A binder for this site has to cover a patch of aliphatic and aromatic side chains while accommodating the charges at its edges. Burying nonpolar surface is favorable, but burying a charge or a hydroxyl without a partner is costly. The target is a RelE/ParE family toxin from a type II toxin-antitoxin system of Actinomycetes, or possibly one domain of it, and the binder is a 113-residue nanobody.

Target sequence: MSDRYDLLVARPARRALTQELPIKIAMAVWELLDGALRNDPYRVGKPLRDPFVGQWVARRSSYRVRYRIDEDKHAVVVLDVRARADAYHPRRA

Starting nanobody sequence: EVQLVESGGGVVQPGGSLRLSCVASRITLRGGRMAWYRQTPGNQRDWLATIVSAGITFYADSVKGRFTVSRDNAKNTVYLQMNSLRPEDTALYYCRDIKKGYWGQGTLVTVSS

Here is the predicted structure of the unmutated complex.
């Protein structure tokens, strides 16, 4: 059964995974991308509103992933990955 | 039967370089999650580097900046380029298909003057 989505990772997300995120967060993100996200991208996250209509976000305790779903190619395109804000320097702390 | 065969180990002086190869047979490394580990006597195998299907790589802090993992899908081969080698890098080096759990036989790297 080959109904899993293909996974495409845009340059900003690739840079985050390989250069910017702490290694443990980056590996956890990869587990989500290559697992649940490819299996069911509509269940894993929630659709975004303006100005990002057509895009989706999946949130976890230490990170979030922004993506879009390309049904013509049966692919999920990962657009951005961010760690959650530093506990010492959140905007309101 | 599935085989992972490492090669390229040898004796090198501190500061030197080696490139290890891991050739797979009867499985494709394309799309796989491949990793390098090393082991010294009396210790567990230590994770060093991982390459995943999108060509994204992850490294342990102890080797980041000195080691580079790469993959050649046409040759069904994963490489570990090791630069700025130190005596503490002396170990038996293994490649592994993480998802399928296969290990290679290992290739010995000795860093000494």
């Amino acid at each position: 059964m080959s109904d899993r989505y293909d996974l495409l990772v845009a340059r900003p997300a690739r840079r985050a995974l390989t250069q910017e995120l702490p290694i443990k967060i980056a590996m956890a993100v990869w587990e989500l991308l290559d697992g649940a996200l490819r299996n069911d991208p509509y269940r894993v996250g929630k659709p975004l509103r303006d100005p990002f209509v057509g895009q989706w976000v999946a949130r976890r305790s230490s990170y979030r992933v922004r993506y879009r779903i390309d049904e013509d190619k049966h692919a999920v395109v990962v657009l951005d990955v961010r760690a959650r804000a530093d506990a010492y320097h959140p905007r309101r702390a | 039967e599935v085989q992972l065969v490492e090669s390229g180990g040898g004796v090198v002086q501190p500061g030197g370089s080696l490139r290890l190869s891991c050739v797979a047979s009867r499985i494709t490394l394309r799309g796989g999650r491949m990793a390098w580990y090393r082991q010294t006597p009396g210790n567990q195998r230590d994770w060093l580097a991982t390459i995943v299907s999108a060509g994204i790589t992850f490294y342990a802090d102890s080797v980041k900046g000195r080691f580079t993992v790469s993959r050649d899908n046409a040759k069904n081969t994963v490489y570990l380029q090791m630069n700025s080698l130190r005596p503490e890098d002396t170990a038996l080096y293994y490649c592994r298909d993480i998802k399928k759990g296969y290990w290679g036989q290992g290739t010995l790297v000795t860093v000494s003057s």

Residues are numbered sequentially along each chain, not by an antibody scheme. All structures are models, and every effect on binding comes from a computed score of the interface, not from an experiment.

The site is largely helical: the toxin's R14, L17, T18, I23, A26, M27, W30 and E31 lie in helices, with L7 and V9 in strands. The nanobody meets it mainly through CDR2. Its V52 and A54 rest on the toxin's W30, the backbone of A54 hydrogen-bonds to the toxin's R14, and I56 and F58 make broad nonpolar contacts. Framework W47 lies against the toxin's I23 and M27, while R33 in CDR1 and K99 in CDR3 form salt bridges with the toxin's E31 and D34, respectively. Each mutant is made from, and compared with, the best design so far, called the reference. All substitutions are in the nanobody.

The mutant S53D/G55E/T57S/F58P ranks far lower than the starting design. In the reference, F58 spreads its ring over the toxin's I23, A26, M27 and W30, whereas the other three CDR2 residues only graze the target. Proline cannot cover the same area and also constrains the backbone, a plausible source of the loss. The mutant has no reliably modelled binding geometry, so its contacts are unknown.

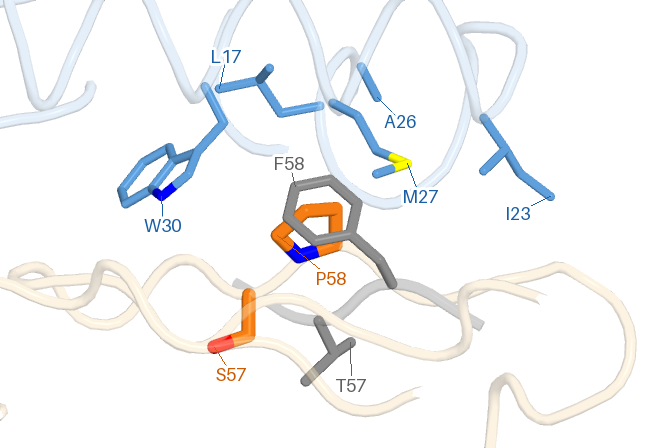
F58P and T57S beside the toxin's L17, I23, A26, M27 and W30, with old side chains gray, new ones orange and target residues blue. The close-ups each come from a single predicted structure, whose polar contacts are dashed; the text counts only contacts that most of the models share.

With R33P, S53L, T57D and Y59F, predicted affinity decreases. Proline removes the positive charge that pairs with the toxin's E31, and leucine adds bulk where S53 skims the toxin's W30 and D34. T57 and Y59 make only marginal contact to begin with. The lost salt bridge is a reasonable suspect, but the mutant cannot be placed with confidence.

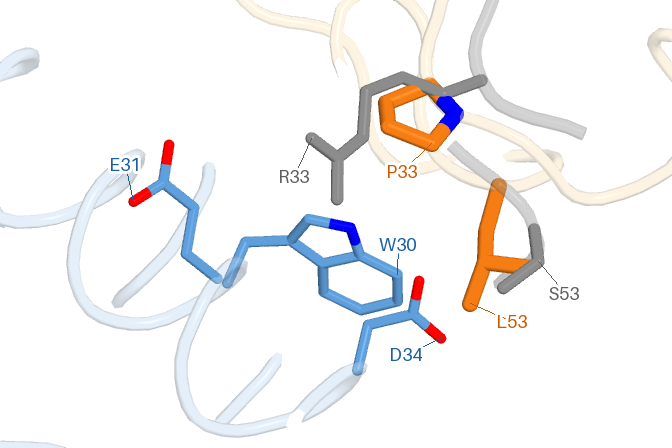
S53L and R33P near the toxin's W30, E31 and D34.

The combination V52W/A54S/T57V/Y59N is far inferior by the score. V52 and A54 both offer small nonpolar side chains to the toxin's W30. Tryptophan at 52 may crowd that ring, and serine at 54 brings a hydroxyl to a greasy surface. No dependable model of the complex is available to test either idea.

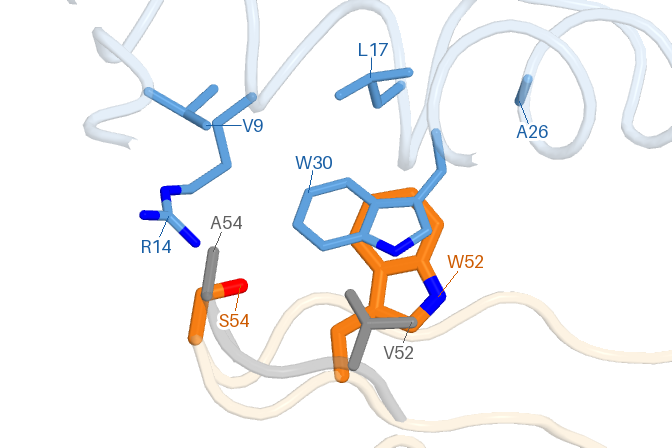
V52W and A54S, overlaid on the reference pose, with the toxin's V9, R14, L17, A26 and W30.

Together, A54I and I56T are predicted to diminish binding greatly. I56 reaches the toxin's V9, R14, L17, T18 and W30, and threonine is both shorter and more polar. Isoleucine at 54 branches right beside the backbone that hydrogen-bonds to the toxin's R14. Either substitution could be responsible, and the mutant's position on the target is uncertain.

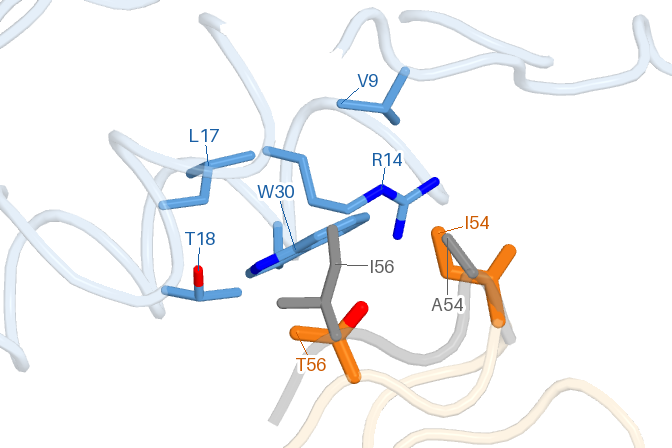
I56T and A54I among the toxin's V9, R14, L17, T18 and W30.

For R33G/V52Q/S53P/I56P, predicted affinity decreases sharply, and no credible binding mode emerges. Glycine cannot form the salt bridge to the toxin's E31, and glutamine puts an amide where valine meets the toxin's W30. The two prolines may also distort CDR2, one of them at the cost of the well-packed I56 side chain.

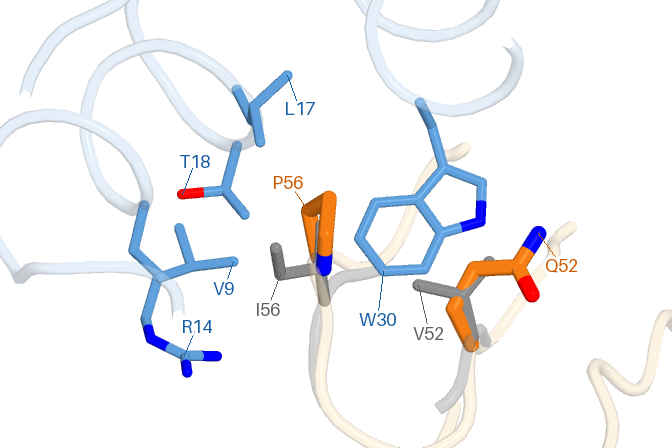
I56P and V52Q, superimposed on the reference pose, near the toxin's V9, R14, L17, T18 and W30.

The mutant carrying S53Q, I56T, F58Y and K99V ranks much lower. Threonine and tyrosine introduce hydroxyls at two positions that face mostly nonpolar toxin surface, where lost hydrogen bonds to water would be hard to replace. Valine also gives up the charge that K99 directs at the toxin's D34. With the complex poorly defined, these remain possible explanations.

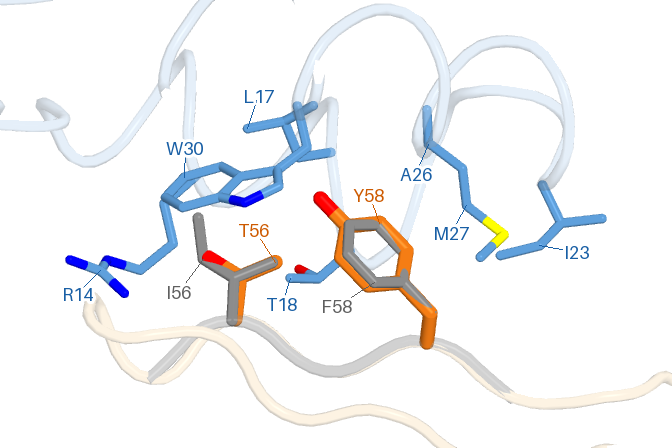
F58Y and I56T, laid onto the reference pose, with the toxin's R14, L17, T18, I23, A26, M27 and W30.

R33M with S53F is inferior by the score. Methionine keeps much of arginine's length but has no charge to offer the toxin's E31. Phenylalanine places a large ring where serine lightly touches the toxin's W30 and D34. The model is too uncertain to distinguish lost attraction from crowding.

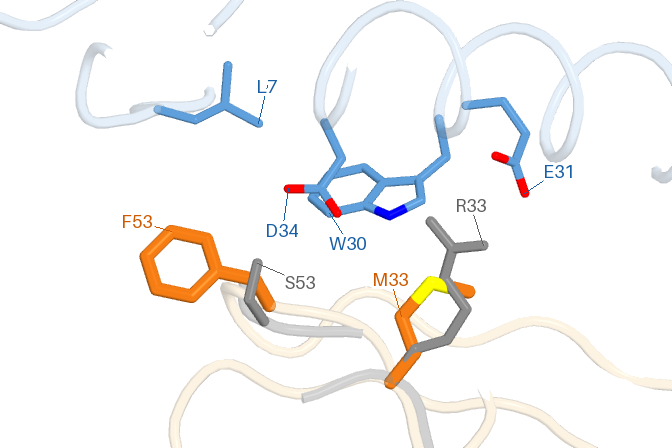
R33M and S53F, overlaid on the reference pose, beside the toxin's L7, W30, E31 and D34.

The set S53V, A54W, Y59I and K99Y is predicted to diminish binding severely. A54 sits between the toxin's R14 and W30, and a rigid indole may not fit there, especially beside an enlarged residue 53. The salt bridge from K99 to the toxin's D34 is forfeited too. Again the mutant has no trustworthy placement.

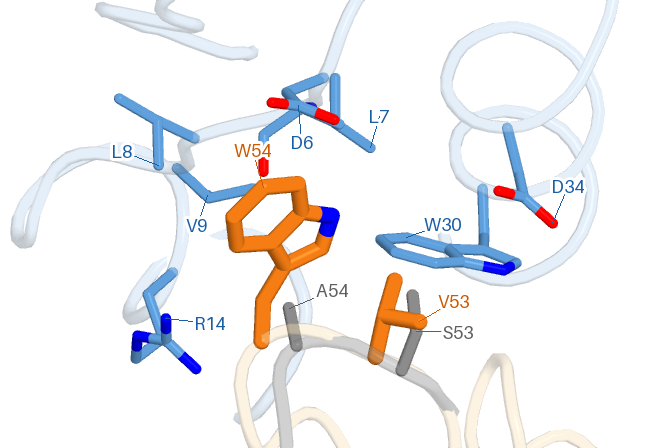
A54W and S53V, superimposed on the reference pose, near the toxin's L7, V9, R14, W30 and D34.

Under R33G and F58A, predicted affinity decreases steeply and the binding geometry becomes uncertain. Both substitutions strip away side-chain atoms: one removes the partner of the toxin's E31, the other the ring covering its I23, A26, M27 and W30. Crowding is unlikely here, so missing interactions are the more natural explanation.

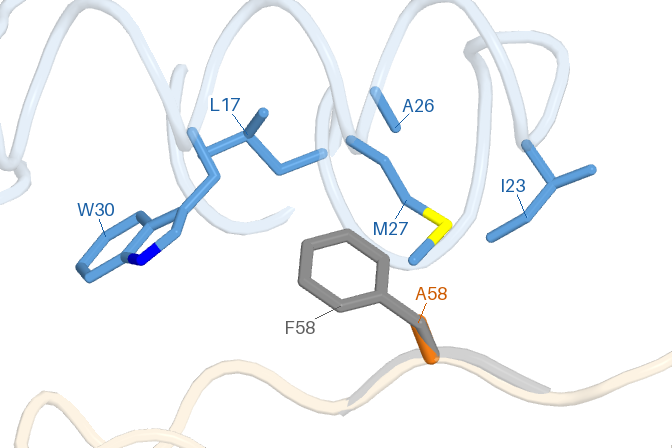
F58A, laid onto the reference pose, facing the toxin's L17, I23, A26, M27 and W30.

The mutant R33P/G55A/F58Y/Y59H ranks far lower and yields no convincing complex. Tyrosine preserves the ring at 58, but its hydroxyl may suit the toxin's nonpolar patch poorly. This is no clean test of that idea, because the charge at 33 is also gone and alanine restricts the backbone at 55, near the toxin's R14.

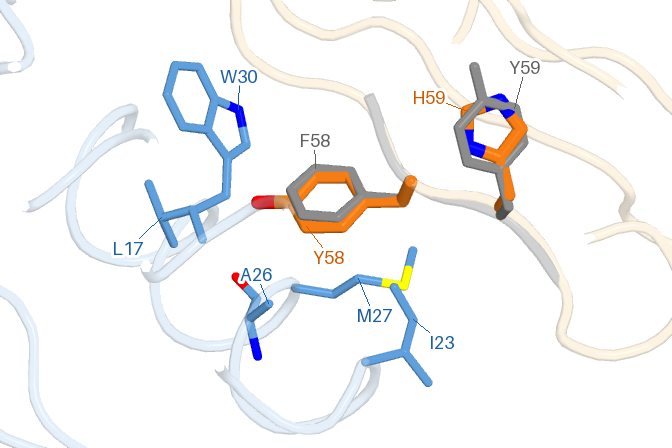
F58Y and Y59H, overlaid on the reference pose, with the toxin's L17, I23, A26, M27 and W30.

Pairing R33I with F58Q gives a design that is greatly inferior by the score. The substitutions invert the local chemistry, putting a hydrocarbon opposite the toxin's acidic E31 and a polar amide opposite its I23 and M27. Both mismatches could contribute, though the model does not establish where the new side chains lie.

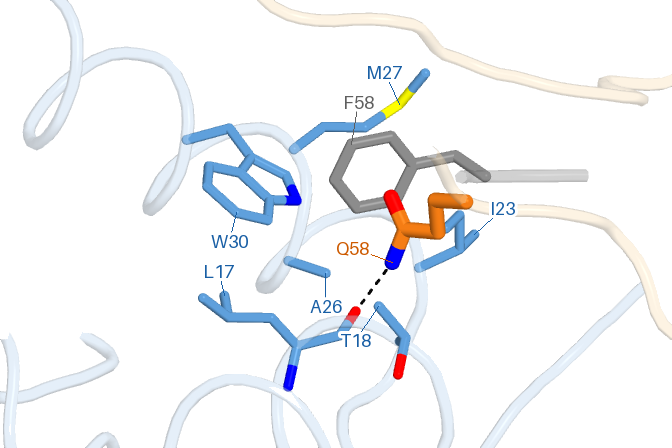
F58Q beside the toxin's L17, T18, I23, A26, M27 and W30.

V52A and Y59H leave predicted affinity essentially unchanged, and the starting design remains the reference. Alanine still packs against the toxin's W30, and histidine brushes its I23 much as tyrosine does. Elsewhere, S53 gains a hydrogen bond to the toxin's D34, while I56 loses contact with its L17. Position 52 appears able to do its job with a smaller side chain.

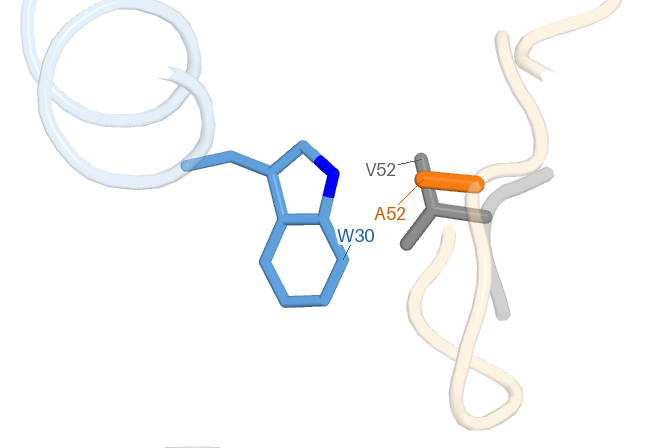
V52A next to the toxin's W30.

The mutant S53A/A54L is far superior by the score and becomes the reference. A53 now packs against the toxin's W30, which serine only grazes. L54 keeps the W30 contact and the backbone hydrogen bond to the toxin's R14, and extends to the toxin's strand residues L7 and V9. The added nonpolar burial seems to outweigh the contacts I56 loses with the toxin's L17 and T18. Leucine branches farther from the backbone than isoleucine and is slimmer than tryptophan, which may help it fit, but the gain belongs to the pair.

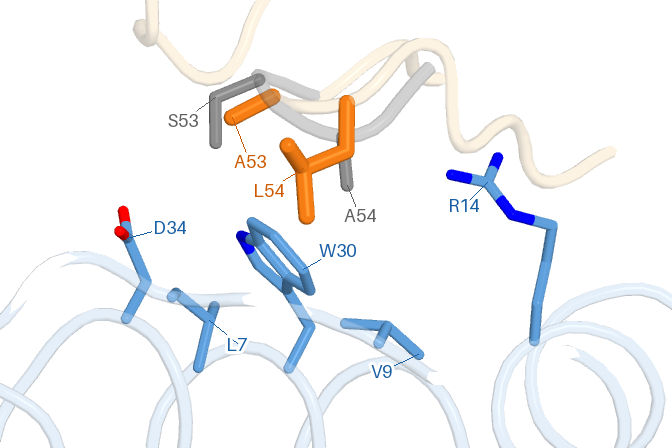
A54L and S53A with the toxin's L7, V9, R14, W30 and D34.

L29V with K100R ranks about level with the reference and is not carried forward. Neither position 29 in CDR1 nor position 100 in CDR3 contacts the toxin consistently, before or after. Conservative substitutions away from the interface would be expected to matter little.

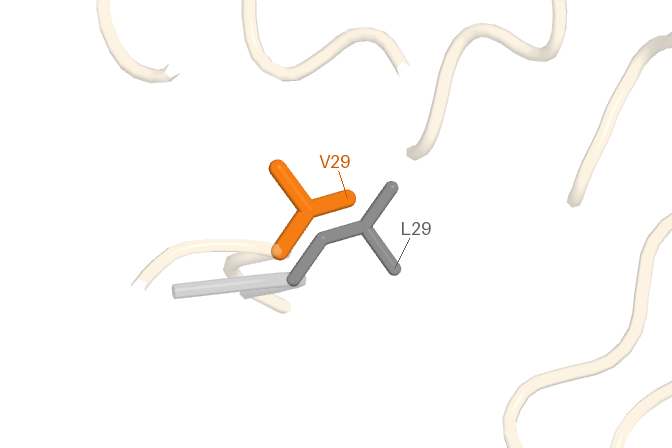
L29V, with no toxin residue close enough to be drawn.

The substitutions R30K, G55D, T57P and I98E are predicted to boost binding, and all four enter the new reference. D55 makes a backbone hydrogen bond to the toxin's R14, which glycine scarcely touches. Its negative charge may also suit that arginine, although no salt bridge is seen. P57 skims the toxin's R14 and T18 and may stiffen the loop, while the nanobody's K30 and E98 have no persistent target contact. Packing shifts as well: F58 regains a contact with the toxin's W30, L54 leaves that residue, and I56 leaves the toxin's R14. The new hydrogen bond is an appealing explanation, but no substitution is tested alone.

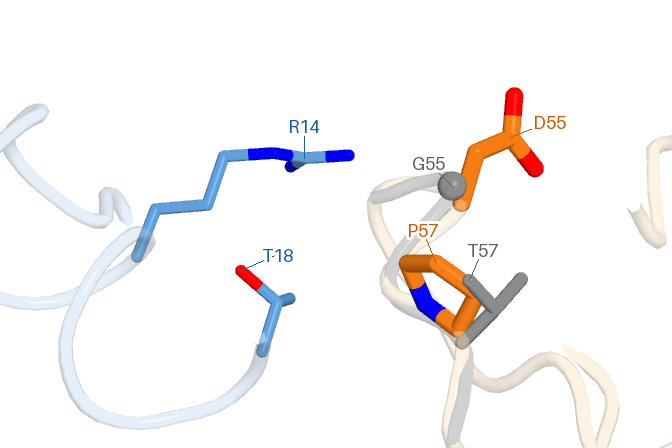
T57P and G55D near the toxin's R14 and T18.

With V52L, L54Y, F58V and K99N, predicted affinity decreases greatly. In the current reference, F58 covers the toxin's L17, I23, A26, M27 and W30, a span too wide for valine. Larger residues at 52 and 54 may crowd the toxin's W30 and V9. K99 no longer holds a steady contact, so its replacement is a less likely cause. The mutant's own contacts cannot be read reliably.

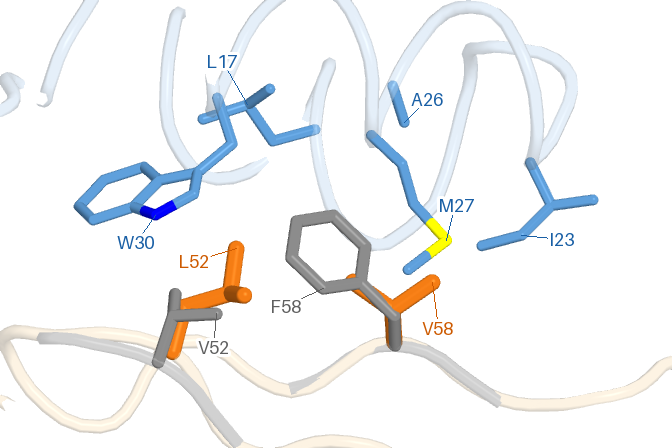
F58V and V52L, superimposed on the reference pose, with the toxin's L17, I23, A26, M27 and W30.

The mutant V52F/A53G/L54W/I56Y ranks far lower. V52, A53 and I56 all rest on the toxin's W30, with L54 against its V9. Three aromatic rings probably overfill this space, while glycine removes the methyl group at 53. The complex is not confidently modelled, but hydrophobicity alone seems an insufficient guide to fit.

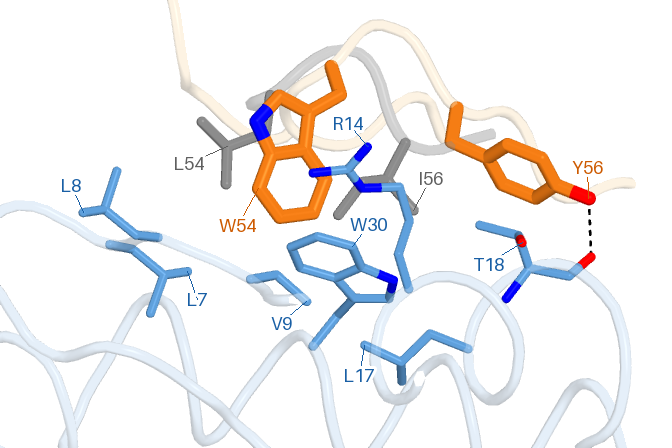
L54W and I56Y among the toxin's L7, V9, R14, L17, T18 and W30.

The combination V52I/D55Y/P57I/F58A is markedly inferior by the score, with no dependable placement on the toxin. Alanine again removes the broad ring at 58, and isoleucine adds bulk against the toxin's W30. Replacing D55 and P57 may also disturb the stretch of backbone that hydrogen-bonds to the toxin's R14.

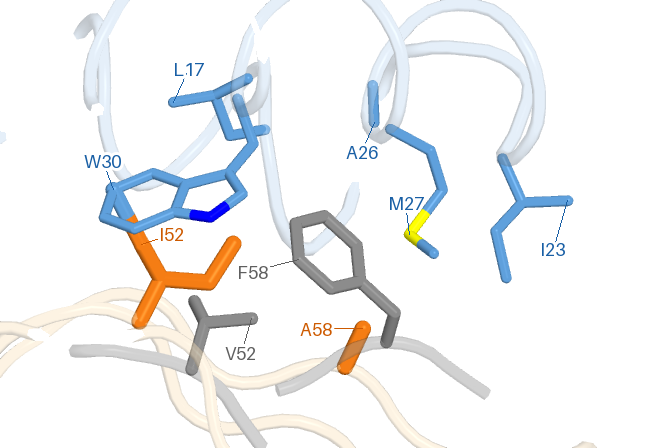
F58A and V52I beside the toxin's L17, I23, A26, M27 and W30.

The best design overall carries R30K, S53A, A54L, G55D, T57P and I98E. It ranks far higher than the start, and its predicted interface is of moderate confidence.

Final nanobody sequence: EVQLVESGGGVVQPGGSLRLSCVASRITLKGGRMAWYRQTPGNQRDWLATIVALDIPFYADSVKGRFTVSRDNAKNTVYLQMNSLRPEDTALYYCRDEKKGYWGQGTLVTVSS

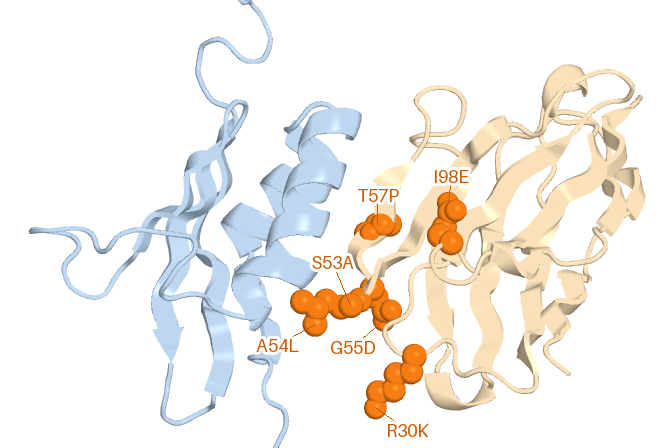
The whole final complex, with the toxin pale blue, the nanobody pale orange and side chains that differ from the start as orange spheres.

The predictions favor a CDR2 that fits closely around the toxin's W30 with nonpolar side chains of well-matched size. That means valine or alanine at 52, alanine at 53 together with leucine at 54 to reach the toxin's V9, and isoleucine at 56. Phenylalanine at 58 covers the helical patch formed by the toxin's L17, I23, A26, M27 and W30, with framework W47 alongside. At the polar edges, they favor keeping R33 opposite the toxin's E31 and presenting the backbone of 54 and 55 to its R14, with aspartate at 55 and proline at 57 in the best combination.

The predictions disfavor mutants that replace R33, I56 or F58, enlarge residue 52, or put an aromatic ring at 54. Because each of these substitutions comes with others, the warnings rest on recurring patterns. The safest reading is to preserve the salt bridge to the toxin's E31, keep polar groups off its nonpolar patch, and avoid crowding its W30.